# Side-chain changes in a minibinder against an ESAT-6-like protein

The target was an ESAT-6-like protein from Chloroflexota.

Target sequence: MAPISLDPEQARSTASTFDGCKGTIEGELSRMMGSVNEVLATWSGQSRQQFEAEWDQWTNRLRNMMEELQGLANGLRREADEFESVDRSFVSA

Starting binder: DEDEEEEAREALEDLKDELEEKFDEIQDTGLPPEKEKYEEYRRLLEDLEDDDDLDEVKRRIVRHILERVERGERLFDLYDDGTDILEKYIDIFQ

Predicted starting complex, target first:
Amino acid sequence: MAPISLDPEQARSTASTFDGCKGTIEGELSRMMGSVNEVLATWSGQSRQQFEAEWDQWTNRLRNMMEELQGLANGLRREADEFESVDRSFVSA
Amino acid sequence: DEDEEEEAREALEDLKDELEEKFDEIQDTGLPPEKEKYEEYRRLLEDLEDDDDLDEVKRRIVRHILERVERGERLFDLYDDGTDILEKYIDIFQ
């Protein structure tokens, strides 16, 4: 029996993917902030403040996304477990 | 002043190249899986959510999984936004 149906391991794999993305983004963000600080040290033009404001907003959105990825991964694992439990309890209950 | 602007432009171009390269690594080579694999999984979940024979409890779980997959896809848009900001300020120096 192999109908098209939910495979809980695909949900868990996706959760691991989100964890991996979070880890990669955290490393990249740290490196980018260093690079931006170097740019800002030598940039005195009128657009500097506008860039800095837009960039700060984007990095905050990136940090919020990193926290969201963690929550999404945890939720996916929980829902994979729930789906398996419902399958088993349908027979047991 | 003009030398400072040229150095800033070059640094922003380098940063943009780095961001694009890392985003490509995320999509193509490492963990996580490829974007096409995400889209394939999302379509599978959509088909499953619409299956009339699926139990209502299971349908709710599938819906929640689908929503989480869809929200995770926003990462790709967020990287595009970052590169757009860099391109905007690179263009100011031209």

All structures and outcomes described here were predicted by a model, and none was measured experimentally.

## L12V+L19F+L86A

Carrying L12V+L19F+L86A, the binder was predicted to interact more weakly than the template (the best design so far, initially the starting binder). In helix 1, V12 kept leucine's contacts with target W43 and F51, while F19 added target W55 to M32 and W58. In helix 3, A86 no longer reached target F51 and W55. That lost hydrophobic packing may have mattered, although no change was isolated.

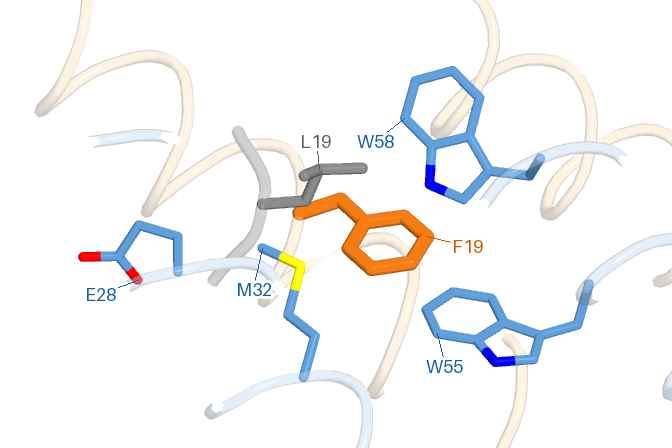
L19F beside target M32, W55 and W58, with the old side chain gray, the new one orange and target residues blue. Each close-up shows one of several predicted models, with close polar atoms joined by dashes; the text goes by what most predictions agree on, which may be fewer bonds.

## E4L+L12N+I85M

With E4L+L12N+I85M present, the binder's predicted hold stayed about the same, and the template was retained. L4 gave up a hydrogen bond to target S44, and polar N12 largely withdrew from target W43 and F51. In helix 3, M85 exchanged target F51 for W55. Binder L15 and L19 picked up target W43 and F51, respectively, perhaps compensating.

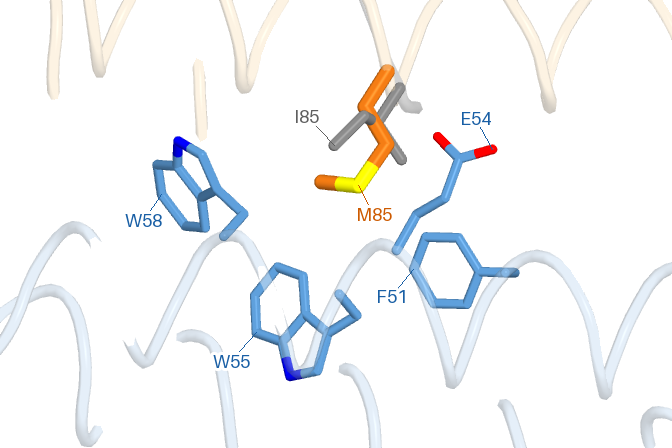
I85M with target F51, E54, W55 and W58.

## K22I

The K22I mutant looked like a better binder in the prediction and became the template. In helix 1, K22 had lain against target E28 but near the like charge of R31. Isoleucine kept the E28 contact and added target I25, while the pose shifted and binder F23 reached target W58. Replacing an unfavorable charge with hydrophobic packing probably helped.

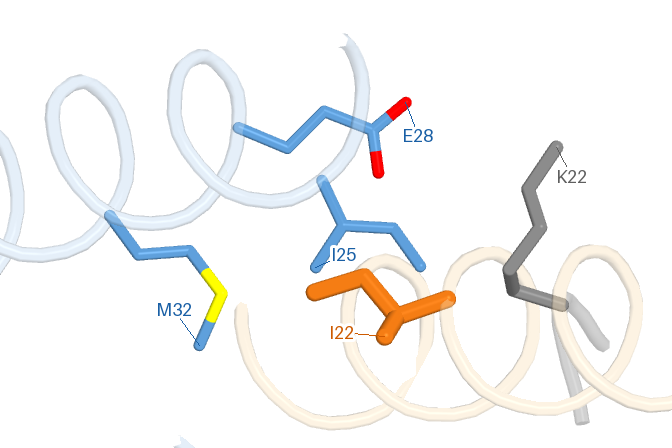
K22I with target I25, E28 and M32, the old binder laid onto the new pose.

## G30A+R68D+G82H

Carrying G30A+R68D+G82H, the binder formed a far weaker predicted interaction than the template. Loop residue A30 met target C21, and in helix 3, D68 added target L76 to L72 while H82 lay against target W58. However, the pose moved and binder T29 lost target T17 and F18. Lost glycine flexibility or a carboxylate beside leucines could have contributed.

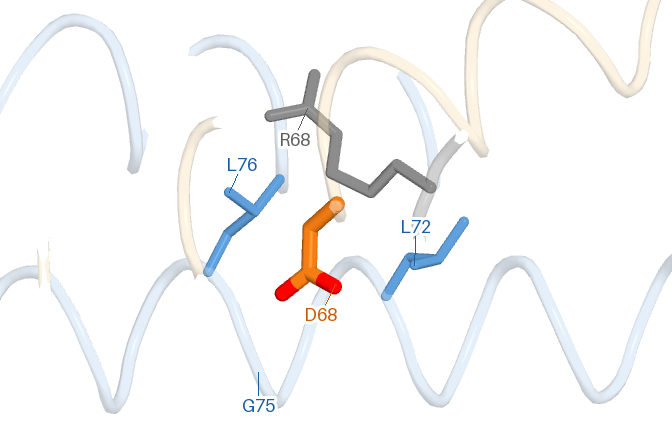
R68D with target L72, G75 and L76.

## L19W+K58H+E67L

With L19W+K58H+E67L present, the modelled hold loosened greatly. W19 added target M32 to W58. In helix 3, H58 moved from target F90 to F83 and V86, and L67 made no lasting contact. The bulky tryptophan may have displaced helix 1, since binder E18, F23 and I26 lost contacts.

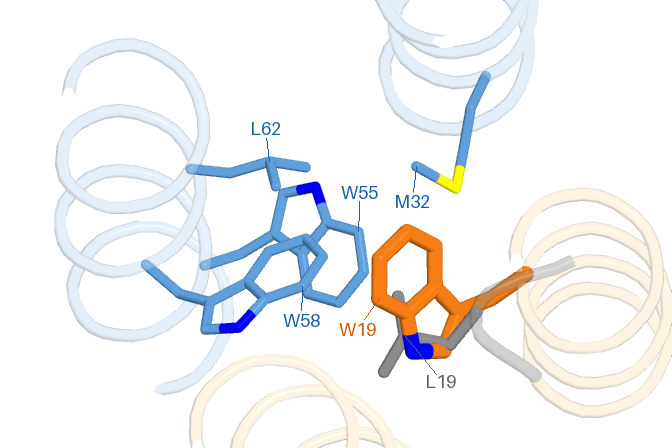
L19W among target M32, W55, W58 and L62.

## E67Q+R71K+Y89F

The E67Q+R71K+Y89F mutant was predicted to bind neither better nor worse, leaving the template unchanged. All these changes lay in helix 3. Q67 remained peripheral, and K71 preserved the salt bridge to target E68. F89 lost tyrosine's hydrogen bonds to target E54 and the F51 backbone but still rested on W43, Q50, F51 and E54, suggesting that those bonds were dispensable.

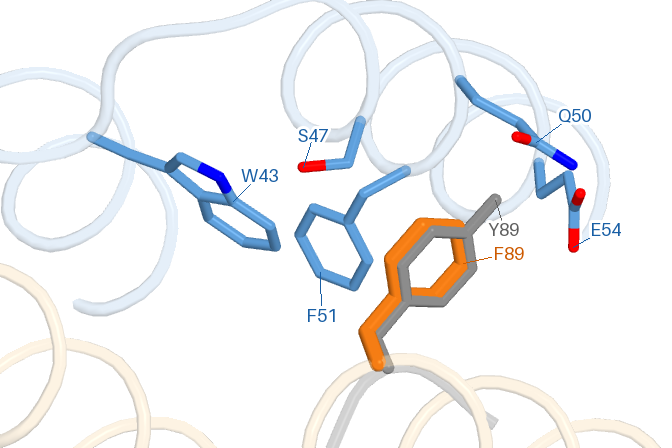
Y89F with target W43, Q50, F51 and E54.

## E34L

Carrying E34L, the binder interacted more weakly than the template in the model. This loop position had made no stable contact, whereas leucine reached target T14, T17 and F18. The pose shifted, however, separating binder F23 from target W58 and binder I26 from target M66. The new patch apparently came at the expense of existing packing.

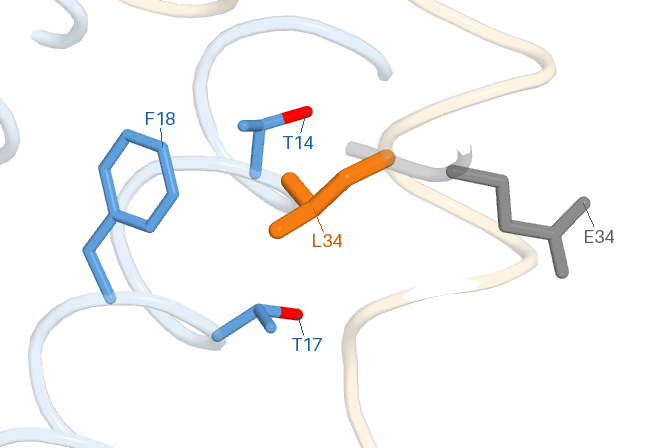
E34L with target T14, T17 and F18, the old binder laid onto the new pose.

## I22R+Y41F+Y89L

With I22R+Y41F+Y89L present, the predicted hold loosened. R22 formed a salt bridge with target E28 but left I25 and restored a positive charge near R31, a plausible liability. In helix 2, F41 gained target L6, Q10 and A11. L89 lost tyrosine's hydrogen bonds and contact with target W43, settling against F51, E54 and W55.

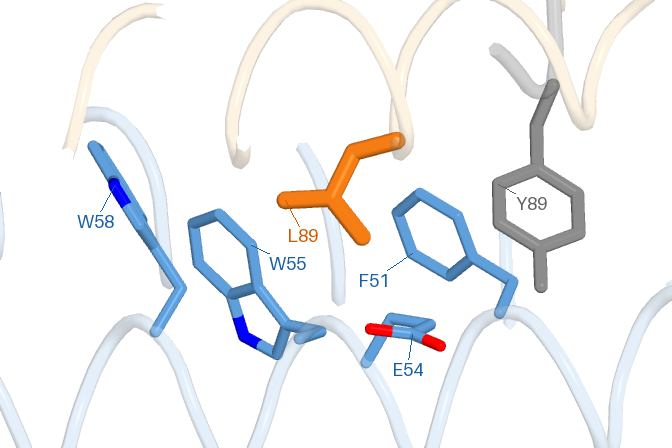
Y89L with target F51, E54 and W55, the old binder laid onto the new pose.

## L12Q+L19Q+I65L

The L12Q+L19Q+I65L mutant looked like a far worse binder in the prediction. Q12 and Q19 lost target F51 and W58, respectively, although L65 in helix 3 gained target L6, L76 and E79. Because a polar residue had been tolerated at position 12 earlier, losing the hydrophobic L19 was the likelier cause.

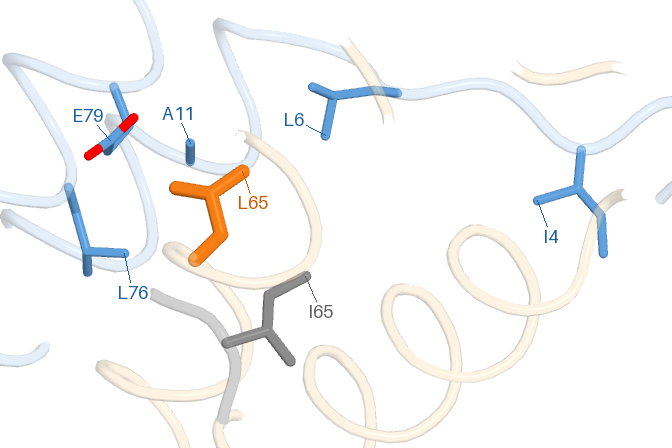
I65L with target L6, L76 and E79.

## I85E

Carrying I85E, the binder formed a far weaker computed interaction. Isoleucine had nestled among target F51, E54, W55 and W58. Glutamate lost F51 and W58 and brought its negative charge close to E54. This largely aromatic site probably required a nonpolar side chain, consistent with the earlier tolerance of methionine.

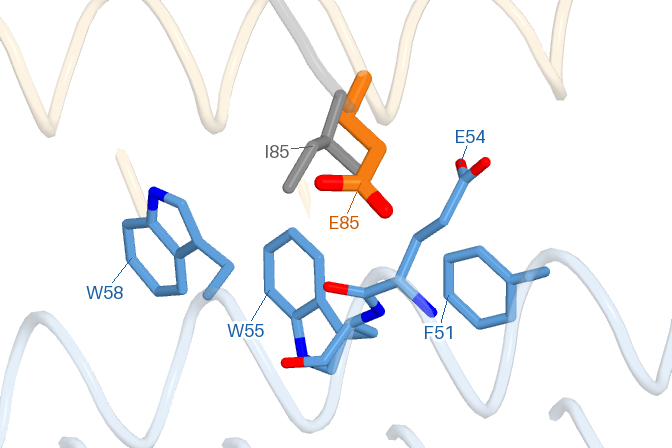
I85E among target F51, E54, W55 and W58.

## G82Q

With G82Q present, the predicted hold was essentially unchanged, and the change was not kept. Glycine had only grazed target W55 and W58, whereas glutamine hydrogen-bonded to W58 and touched M65. As the pose shifted, binder A11, L12 and L15 lost contacts, possibly cancelling the gain.

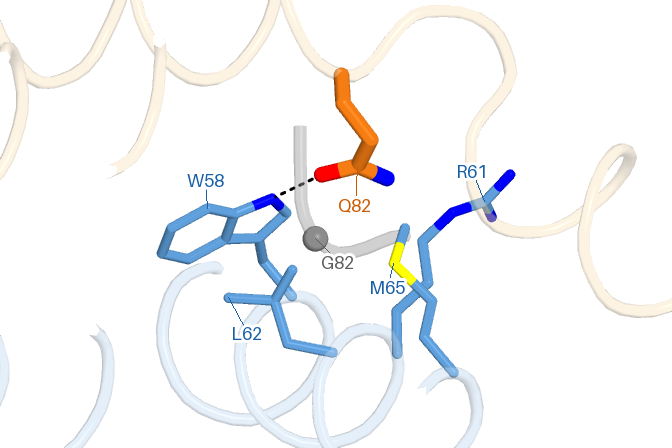
G82Q with target W58 and M65, the old binder laid onto the new pose.

## H64V

The H64V mutant was predicted to be a far worse binder. In helix 3, histidine had hydrogen-bonded to the backbone of target L72 and lain against L72, G75 and L76. Valine retained the leucine contacts but could not supply that bond, so histidine's shape and polar ring probably both mattered.

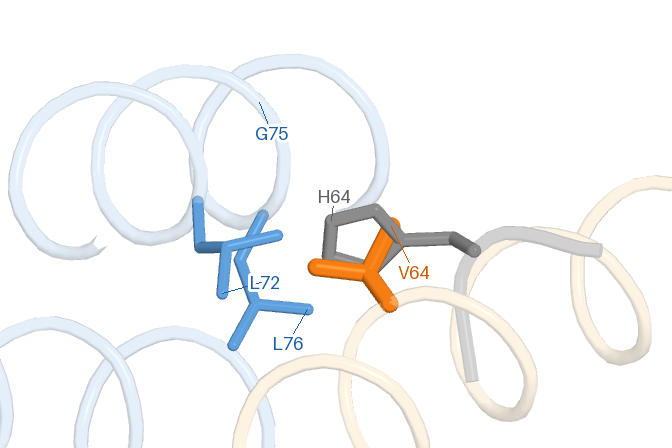
H64V with target L72, G75 and L76.

## Y38A+D47E+Y89I

Carrying Y38A+D47E+Y89I, the binder formed a stronger predicted interaction and became the template. Helix 2 positions 38 and 47 made no persistent target contact before or after. I89 gave up tyrosine's hydrogen bonds and target W43, S47 and Q50, but added W55 and W58 to F51 and E54. The pose shifted, bringing binder A11 and L12 onto target M32. A compact hydrophobe may have suited the aromatic site, though the changes were not separated and leucine here had appeared in a poorer mutant.

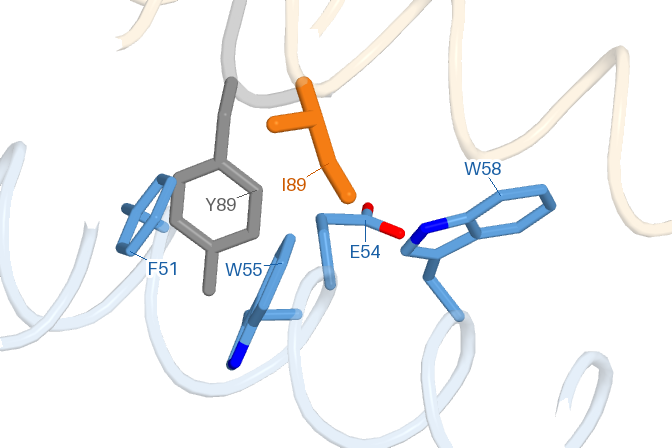
Y89I with target F51, W55 and W58, the old binder laid onto the new pose.

## I22K+D81E+I89Y

With I22K+D81E+I89Y present, the modelled hold loosened sharply, and the binder adopted a different pose. K22 abandoned target C21, T24 and I25 for E28, again near R31. Y89 regained its hydrogen bonds but lost target W55 and W58. In helix 3, E81 preserved the salt bridge to target R61, making the two reversions the likelier causes.

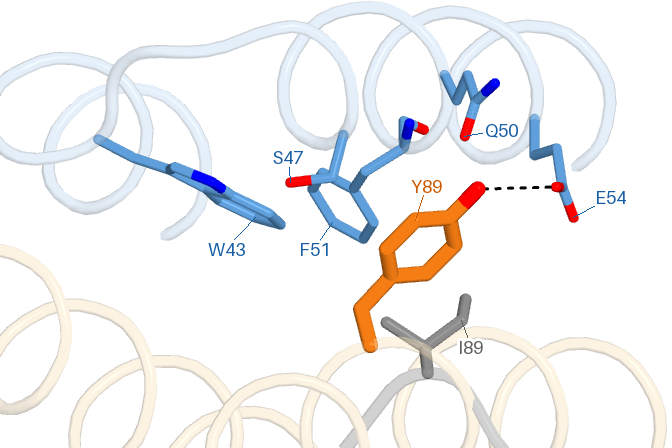
I89Y with target W43, Q50, F51 and E54, the old binder laid onto the new pose.

## G30A

The G30A mutant looked like a far worse binder in the model. Glycine had made no regular contact, and alanine only brushed target T24, so local contacts did not explain the result. The loop may have needed glycine's backbone freedom, as the pose moved and binder A11 and L12 left target M32.

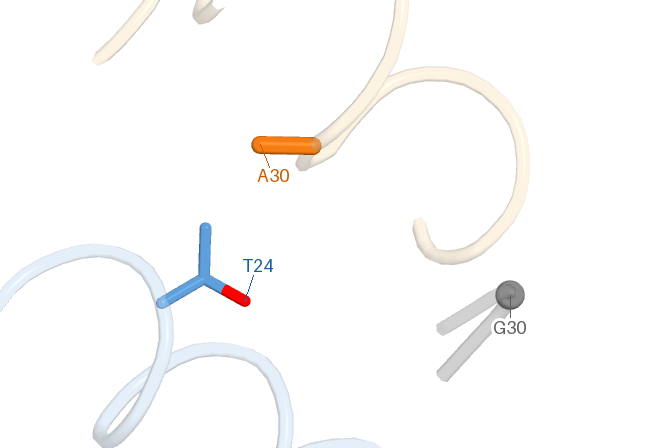
G30A near target T24, the old binder laid onto the new pose.

## H64R

Carrying H64R, the binder was predicted to interact far more weakly. In this template, histidine hydrogen-bonded to target R78 and E82. Arginine formed salt bridges with target E79 and E82 but lost R78, and helix 1 contacts rearranged. Together with the valine result, this suggested that histidine's fit mattered more than added charge pairing.

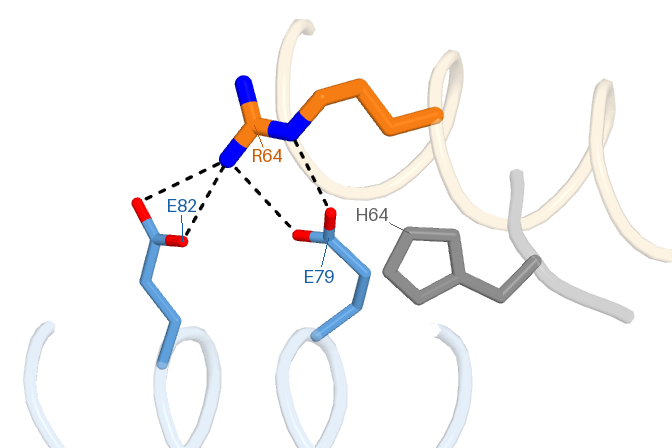
H64R with target E79 and E82, the old binder laid onto the new pose.

## I22K+H64R+D81E

With I22K+H64R+D81E present, the computed hold loosened greatly. K22 left its hydrophobic site for target R31 and M32, R64 again paired with target E79 and E82, and E81 lost the salt bridge to target R61. H64R alone had been very unfavorable, so the other changes' contributions remained uncertain.

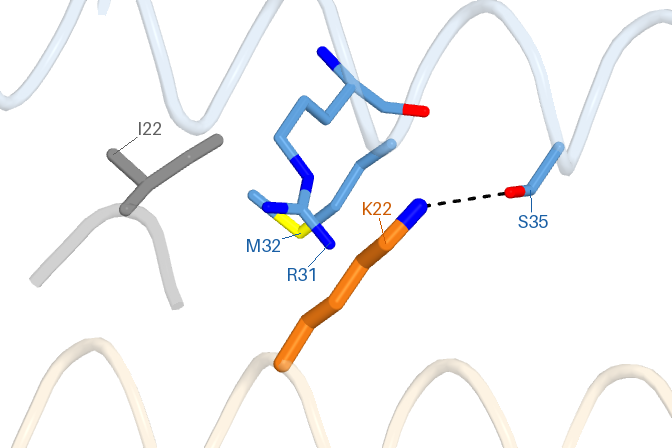
I22K with target R31, M32 and S35, the old binder laid onto the new pose.

## I22F+R74N+K88N

The I22F+R74N+K88N mutant was predicted to be a far worse binder, in a different pose. F22 kept target I25 but traded C21 and T24 for E28, M32 and L62. In helix 3, N74 lost the salt bridge to target E68, and N88 lost contact with target E54. Both the ring's bulk and the lost charges could have contributed.

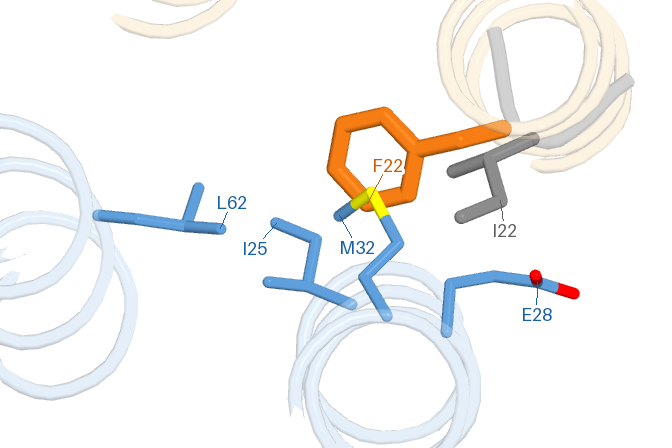
I22F with target I25, E28, M32 and L62, the old binder laid onto the new pose.

## What the predictions favored

The best design carried K22I+Y38A+D47E+Y89I and was predicted to bind far better than the starting binder, with a confidently modelled interface.

Final binder: DEDEEEEAREALEDLKDELEEIFDEIQDTGLPPEKEKAEEYRRLLEELEDDDDLDEVKRRIVRHILERVERGERLFDLYDDGTDILEKIIDIFQ

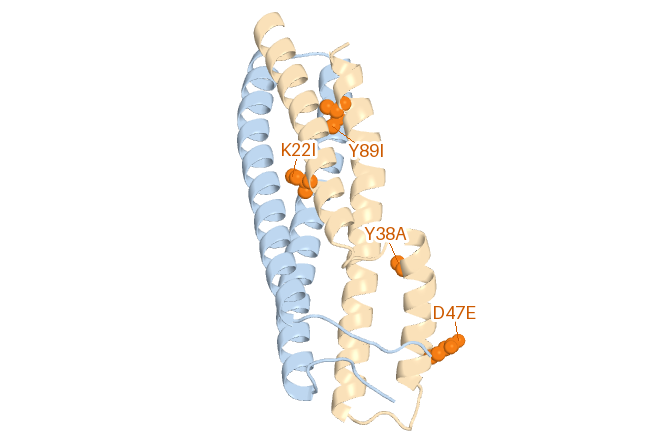
The final complex, with the target pale blue, the binder pale orange and side chains differing from the start as orange spheres.

The predictions favored aliphatic side chains at binder positions 85 and 89, against the target's F51, W55 and W58 region. In helix 1, they favored isoleucine at 22, beside target C21, T24 and I25, and leucine at 19, against target I25, W58 and L62. Binder H64, bonded to target R78 and E82, and loop residue G30 were both worth preserving. Salt bridges from binder R68, R71, R74 and D81 to target E79, E68 and R61 accompanied this packing, though none was tested alone.

The predictions disfavored an acid at binder position 85 and a positive charge at 22. Aromatic rings at 19 or 22 appeared only in poorer mutants, always alongside other changes. Extra hydrogen bonds, salt bridges or hydrophobic contacts did not reliably help when they disturbed the packing already in place.